# Nanobody variants against 14 kDa phosphohistidine phosphatase

The target is pig (Sus scrofa) 14 kDa phosphohistidine phosphatase: AAAADLAQIPDVDIDSDGVFKYVLIRVHAVSPPGTPAGESKEIVRGYKWAEYHADIYDKVSGEMQKKGIDCECLGGGRISHQSQDKKIHVYGYSMGYGRAQHSISTEKIKARYPDYSVTWADDGY

The starting nanobody, numbered sequentially along its chain, is: AVQLQASGGGFVQPGGSLRLSCAASGFTFSNSDLGWFRQAPGKEREFVSAIWARNGATYYADSVKGRFTISRDNSKNTVYLQMNSLRAEDTATYYCAAEVSSKDNTSDDNIYWGQGTQVTVSS

Folding the sequences together gives this model.
């Protein structure tokens, strides 16, 4: 059977305002044992409802598993999304998952919000 | 005010053991993720270990996995780091940290650092 189509998974799904936790996730199309690994890509997910980075990862990985897609958390951080000013800032880290490579997250966010000023920082939280 | 006070550091020979403690106050300890970080002179602070509030899951940097054990005691508001098989490269100031729940009353500034405790591993 064909591997799951990763193109239908949005690269970025983040809340529109505030400061909230986010995770960078690598998604993989699941292949049967003994076959070559399927396609993969990175996706960005961040939500104000999340008390912990793990809450985001558990929700997203659970949804992906139902579609035949395995996940790996590549780290986390925080996003400051100021929709009125069209600014997004990506920074910080997750205590347990580590710091996401924010440059990757930022490039994906720029593609989703091409009229925004999107910045990132590796120092601080 | 949030306070995190790390202790238990000292001088130890290679192969030895130390147990660090971090006493916490000023926040809801039982729903906060806790961690240990370390910083050697001239180097960036690096992650050592974390323990989650949600399910008690533990995480370790590759360089310490199998040698260090993090634990927490919610009744004493204390997080611990048991360090075994110590090596010279473990020499650093060790800091405890708390990632306070975003549902707490201080959600805008949710990672807090303790004072460091020095660990020196040398023959």
């Amino acid at each position: 059977a064909a591997a799951a189509d990763l193109a239908q998974i949005p690269d970025v799904d983040i809340d529109s305002d505030g400061v909230f936790k986010y995770v960078l996730i690598r998604v993989h199309a699941v292949s049967p044992p003994g076959t070559p690994a399927g396609e993969s890509k990175e996706i960005v997910r961040g939500y104000k409802w999340a008390e912990y980075h793990a809450d985001i990862y558990d929700k997203v990985s659970g949804e992906m598993q139902k579609k035949g897609i395995d996940c790996e958390c590549l780290g986390g951080g925080r996003i400051s999304h100021q929709s009125q000013d069209k600014k997004i800032h990506v920074y910080g880290y997750s205590m347990g998952y580590g710091r996401a490579q924010h440059s990757i997250s930022t490039e994906k966010i720029k593609a989703r919000y091409p009229d925004y000023s999107v910045t990132w920082a590796d120092d601080g939280y | 005010a949030v306070q995190l006070q790390a202790s238990g550091g000292g001088f130890v020979q290679p192969g030895g053991s130390l147990r660090l403690s971090c006493a916490a106050s000023g926040f809801t300890f039982s729903n906060s993720d806790l961690g240990w970080f370390r910083q050697a002179p001239g180097k960036e602070r690096e992650f050592v270990s974390a323990i989650w509030a949600r399910n008690g899951a533990t995480y370790y940097a590759d360089s310490v996995k199998g040698r260090f054990t993090i634990s927490r005691d919610n009744s004493k508001n204390t997080v611990y780091l048991q360090m075994n098989s110590l090596r010279a490269e473990d020499t650093a100031t060790y800091y405890c940290a708390a990632e306070v729940s975003s549902k707490d009353n201080t959600s805008d500034d949710n990672i807090y650092w303790g004072q460091g405790t020095q660990v020196t591993v040398s023959s």

All structures and binding outcomes here are computed predictions, not measurements.

## Leu34→Met and Trp52→Leu

Binder Leu34, in CDR1, grazes target Met95, while Trp52, in CDR2, lies against target Ala54, Gly96 and Tyr97. The double mutant is predicted to perform worse than the starting design, which remains the incumbent.

The variant has no reliable pose, so its contacts cannot be read. Losing the broad indole ring is a plausible cost, but this pairing does not separate the mutations.

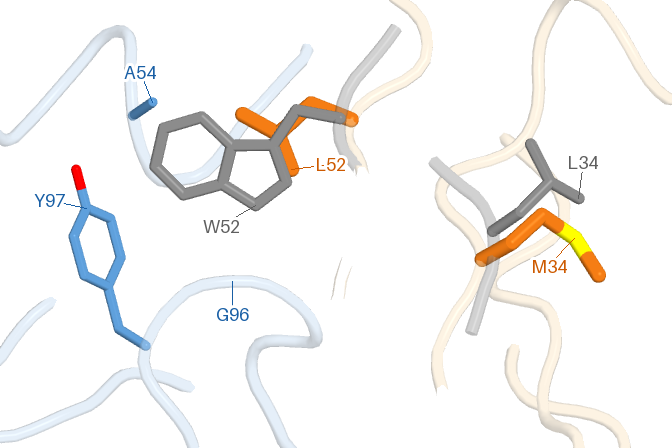
Trp52→Leu and Leu34→Met with target Ala54, Gly96 and Tyr97, showing old side chains in gray, new ones in orange and target residues in blue. The close-ups each come from a single predicted structure, whose polar contacts are dashed; the description keeps to bonds found in a majority of the models.

## Leu34→Met and Val100→Pro

The mutation of binder Leu34, beside target Met95, is now paired with one at CDR3 Val100, which has no steady contact. Versus the incumbent, this variant is predicted to be by far the stronger binder, and both mutations are carried forward.

Met34 makes no lasting contact, but the Pro100 backbone hydrogen-bonds to target Lys21. Binder Trp52 gains a hydrogen bond to the target Met95 backbone, and binder Glu99 forms a salt bridge with target Arg78, which loses its bond to binder Asp108. Proline restricts the backbone and may hold CDR3 in a favorable shape, although Met34 could also contribute.

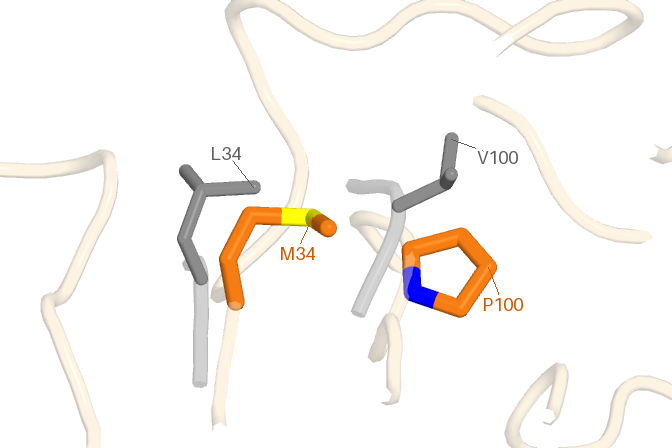
Val100→Pro and Leu34→Met, with no target residue near enough to be drawn.

## Gly35→Tyr and Ile111→Phe

CDR1 Gly35 just reaches target Met95, and CDR3 Ile111 rests on target Tyr93, Met95 and Tyr125. For this pair, the model expects binding to fall sharply, so the incumbent stays.

No dependable pose emerges. A tyrosine where there was no side chain may crowd the space around target Met95, but either mutation could be responsible.

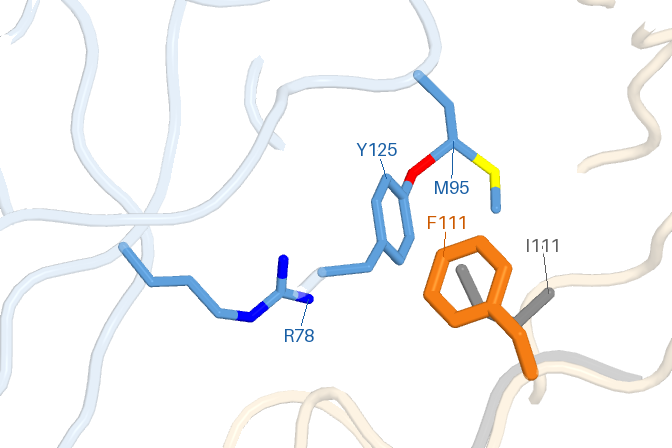
Ile111→Phe with target Arg78, Met95 and Tyr125, the old binder superimposed on the new pose.

## Arg54→Tyr and Ile111→Leu

CDR2 Arg54 touches target Tyr52 and Ala54 and forms salt bridges with the target's helical Asp55 and Asp58. Binder Ile111 meets target Tyr93, Met95 and Tyr125. In silico, these mutations should leave affinity about the same, and neither is kept.

Tyr54 preserves the packing but gives up the salt bridges. Leu111 keeps isoleucine's partners and adds a main-chain hydrogen bond with target Tyr125. Either a gain offsets a loss, or the salt bridges contribute little.

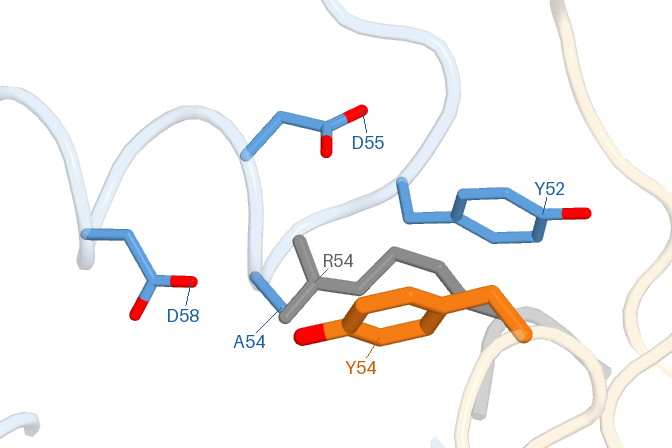
Arg54→Tyr with target Tyr52, Ala54, Asp55 and Asp58.

## Trp52→Phe

Binder Trp52 covers target Ala54, Met95, Gly96 and Tyr97 and hydrogen-bonds to the Met95 backbone. Against the target, the phenylalanine form is predicted to perform worse than the incumbent, and it is set aside.

Phe52 reaches only target Gly96. Its ring is smaller and lacks the indole NH donor, so this single mutation suggests that aromatic character alone is insufficient here.

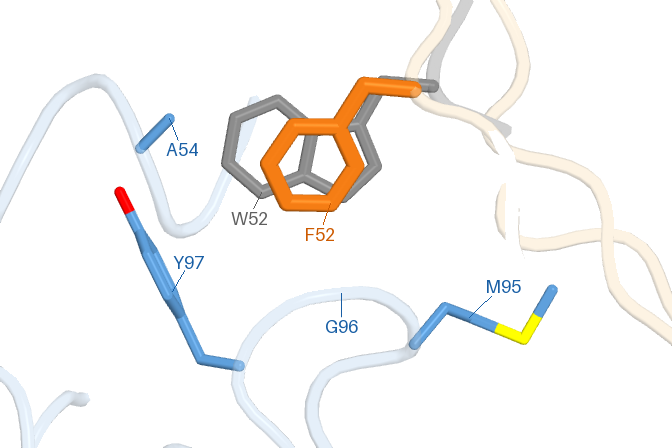
Trp52→Phe with target Ala54, Met95, Gly96 and Tyr97.

## Glu99→His and Ser101→Trp

In CDR3, Glu99 pairs with target Arg78 and hydrogen-bonds to target His53 and the Met95 backbone. Binder Ser101 hydrogen-bonds to target Glu51 and touches target Tyr52. The variant is expected to be a much weaker binder than the incumbent, which is retained.

The model cannot place it with confidence. Histidine removes the charge that complements target Arg78, and tryptophan puts bulk in a small polar site. Either change could disrupt the hydrogen-bond network.

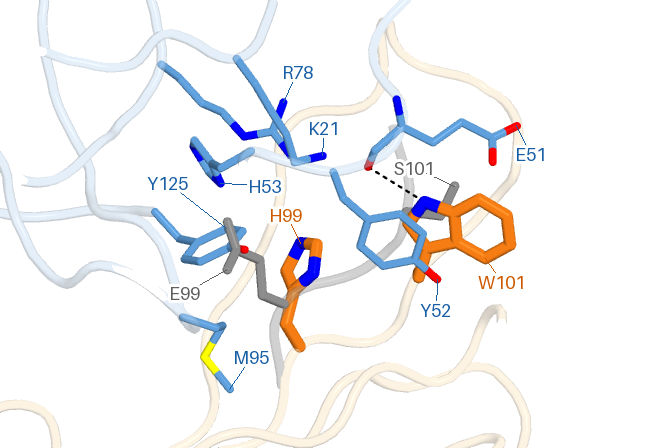
Glu99→His and Ser101→Trp with target residues including Glu51, Tyr52, His53, Arg78 and Met95.

## Lys103→Ile and Ser107→Phe

Further along CDR3, Lys103 leans on target Glu51 and Ser107 brushes target Val19. The model expects binding to fall, and the incumbent is unchanged.

Ile103 still meets target Glu51, while Phe107 finds no steady partner. Elsewhere, binder Trp52 loses its hydrogen bond and binder Glu99 its salt bridge. The hydrophobic pair may shift the loop, and isoleucine cannot complement a nearby acid as lysine can.

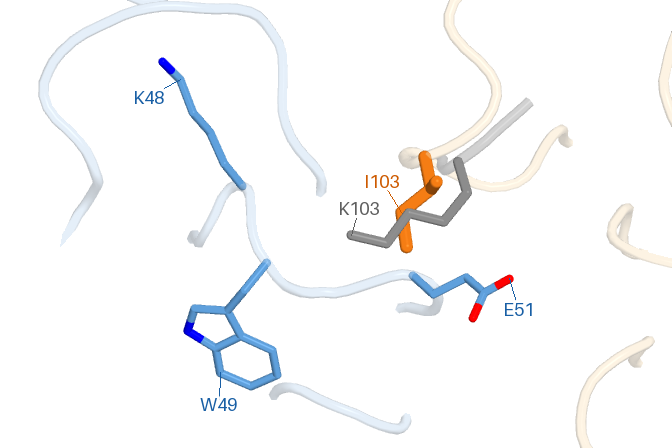
Lys103→Ile with target Lys48, Trp49 and Glu51.

## Ala50→Lys

Binder Ala50, in CDR2, sits against target Met95. In silico, lysine here should lower affinity, so alanine stays.

Lys50 touches target Met95 and Gly96, and CDR3 gains polar contacts. However, binder Asp33 loses its packing against target Met95, binder Trp52 loses its hydrogen bond, and framework Phe37 parts from target Tyr93. The long, charged side chain probably disturbs a snug hydrophobic site.

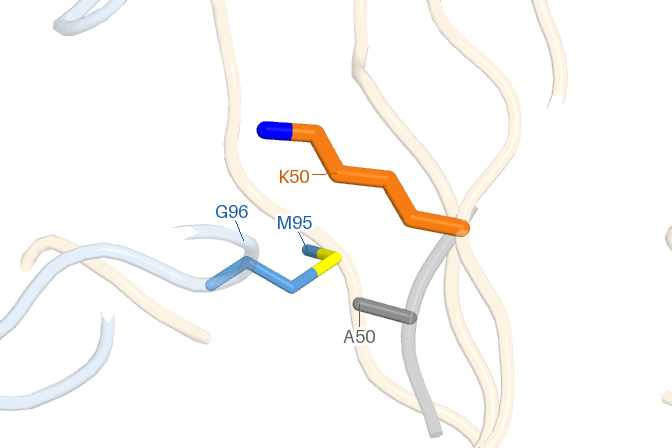
Ala50→Lys with target Met95 and Gly96.

## Trp52→Met and Ser102→Tyr

Binder Trp52 spans target Ala54 and Met95 through Tyr97, while CDR3 Ser102 hydrogen-bonds to target Lys21 and the Glu51 backbone. This form is predicted to perform on a par with the incumbent and is not adopted.

Met52 retains only packing against target Met95 and Gly96. Tyr102 trades serine's bonds for one to the target Val19 backbone and lies along target Val19, Phe20, Lys21 and Lys48. This new surface may compensate for the missing indole, although neither mutation is tested alone.

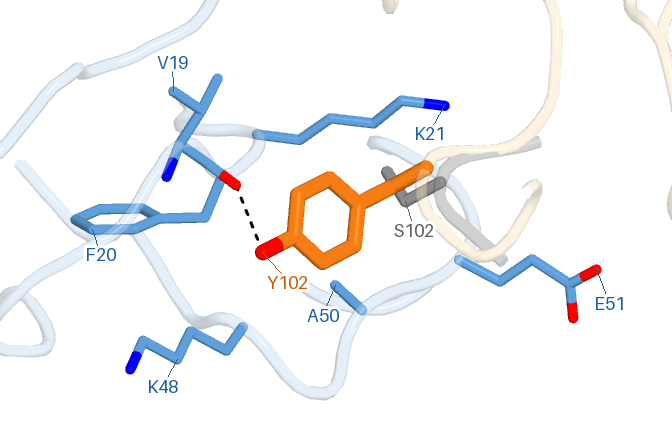
Ser102→Tyr with target Val19, Phe20, Lys21, Lys48, Ala50 and Glu51.

## Asp108→Gly

CDR3 Asp108 makes only glancing contact with target Val19. According to the model, the glycine variant is probably the stronger binder, and it becomes the incumbent.

Gly108 merely skims target Val19, Arg78 and Tyr91, so its own contacts do not explain the gain. Removing the charge or freeing the backbone may let the loop settle, consistent with a new hydrogen bond from binder Ser102 to the target Glu51 backbone.

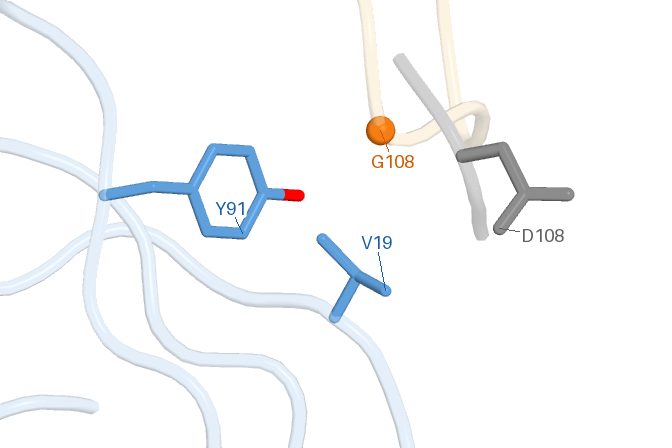
Asp108→Gly with target Val19 and Tyr91.

## Asn31→Arg and Asn110→Ser

The backbone of CDR1 Asn31 hydrogen-bonds to target Tyr52, and CDR3 Asn110 rests against target Arg78. For this pair, the model expects binding to rise, and both mutations join the incumbent.

Arg31 keeps the same backbone bond. Ser110 touches target Tyr125 as well as Arg78, and binder Phe37 regains contact with target Met95. The smaller serine may allow a closer fit, but the credit cannot be assigned to either mutation alone.

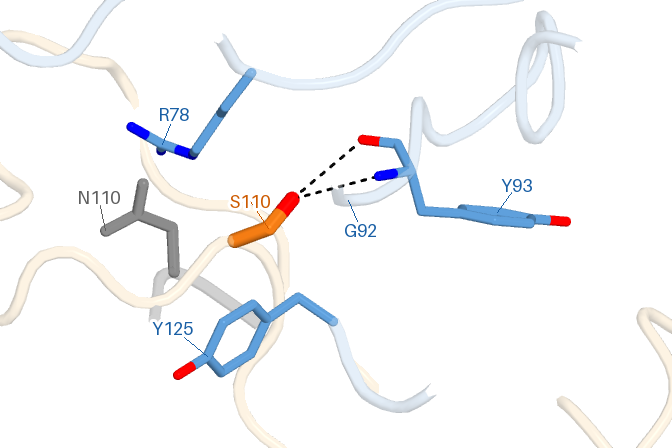
Asn110→Ser with target Arg78, Gly92, Tyr93 and Tyr125.

## Trp52→Leu and Ser110→Asp

Binder Trp52 contacts target Ala54, Gly96, Tyr97 and the Met95 backbone, while binder Ser110 adjoins target Arg78 and Tyr125. In silico, these mutations should lower affinity greatly, and the incumbent stands.

Asp110 forms a salt bridge with target Arg78 and a hydrogen bond to the target Tyr93 backbone. Leu52, however, scarcely reaches target Ala54 and Gly96. Given the earlier variants, losing tryptophan is the likelier cause, though stripping water from aspartate may also carry a cost. New polar contacts do not guarantee a better design.

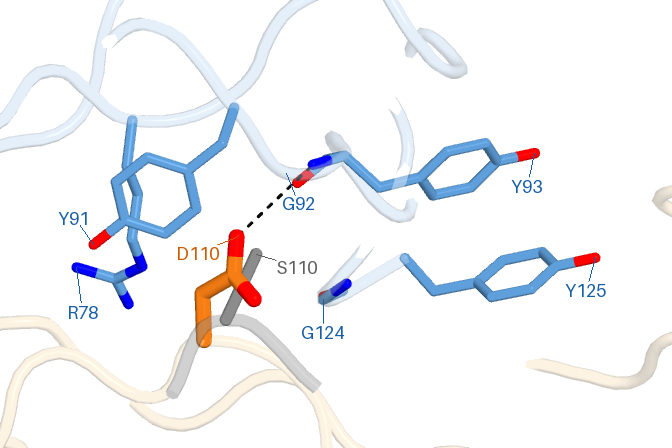
Ser110→Asp with target residues including Arg78, Tyr91, Tyr93 and Tyr125.

## Ile111→Phe

In the incumbent, Ile111 lies against target Met95 and Tyr125. Against the target, the phenylalanine form is predicted to perform better, and it is carried forward.

Phe111 adds target Tyr93 to those partners, and binder Phe37 now reaches target Tyr125. The ring probably fills this aromatic patch more completely. The result also points to Gly35→Tyr as the liability in the earlier pairing, although the surrounding sequence has since changed.

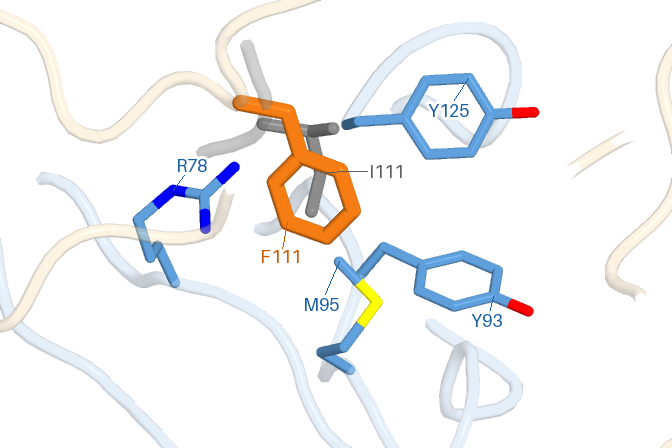
Ile111→Phe with target Arg78, Tyr93, Met95 and Tyr125.

## Asp33→Leu and Tyr59→Gln

CDR1 Asp33 touches target Tyr52 and Met95, and CDR2 Tyr59 covers target Gly96. Versus the incumbent, this variant is predicted to be the weaker binder, and it is dropped.

Leu33 keeps the same partners, but Gln59 hardly reaches target Gly96. Binder Phe37 loses contact with target Met95 and Tyr125, and binder Trp52 loses its hydrogen bond. Either added bulk at position 33 or the missing ring at 59 may loosen the central packing.

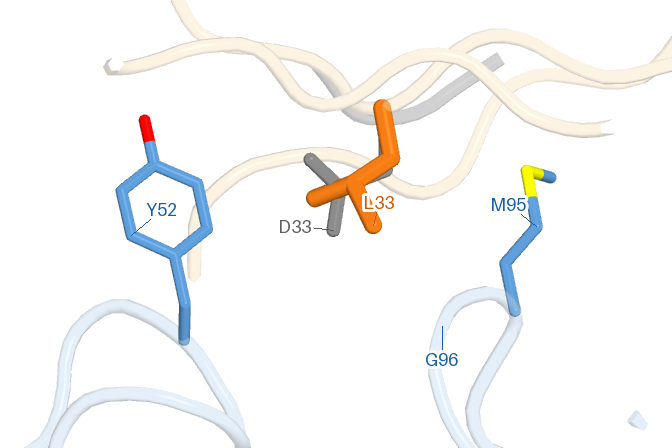
Asp33→Leu with target Tyr52, Met95 and Gly96.

## The resulting design

The best design carries Asn31→Arg, Leu34→Met, Val100→Pro, Asp108→Gly, Asn110→Ser and Ile111→Phe. It is predicted to bind far better than the start, with a confidently modelled interface.

Its sequence is: AVQLQASGGGFVQPGGSLRLSCAASGFTFSRSDMGWFRQAPGKEREFVSAIWARNGATYYADSVKGRFTISRDNSKNTVYLQMNSLRAEDTATYYCAAEPSSKDNTSGDSFYWGQGTQVTVSS

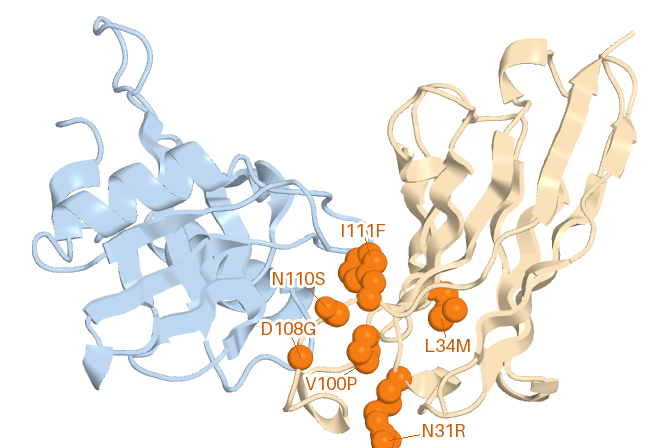
The final complex, with the target pale blue, the binder pale orange and side chains that differ from the start as orange spheres.

## What this target wants from a binder

The predictions favor close packing around target Met95 and the neighboring Tyr93, Gly96, Tyr97 and Tyr125. On the binder, this means tryptophan at 52 for breadth and a hydrogen bond, phenylalanine at 111, and small residues at 50 and probably 35. Binder Asp33, Phe37, Tyr59 and Trp113 complete that surface.

They also favor a polar CDR3 stretch, with an acid at 99 facing target His53 and Arg78, and serines at 101 and 102 and lysine at 103 near target Glu51. Binder Gly108 helps, perhaps through loop shape, while Pro100, Met34, Arg31 and Ser110 are supported only in pairs. Binder positions 54 and 102 appear able to accept tyrosine, again on paired evidence.

The predictions argue against shrinking binder Trp52 without compensation and against lysine at 50. With less certainty about individual causes, they also disfavor bulk at 35 or 101, loss of the acid at 99, hydrophobic residues at 103 and 107, and replacing Asp33 and Tyr59 together.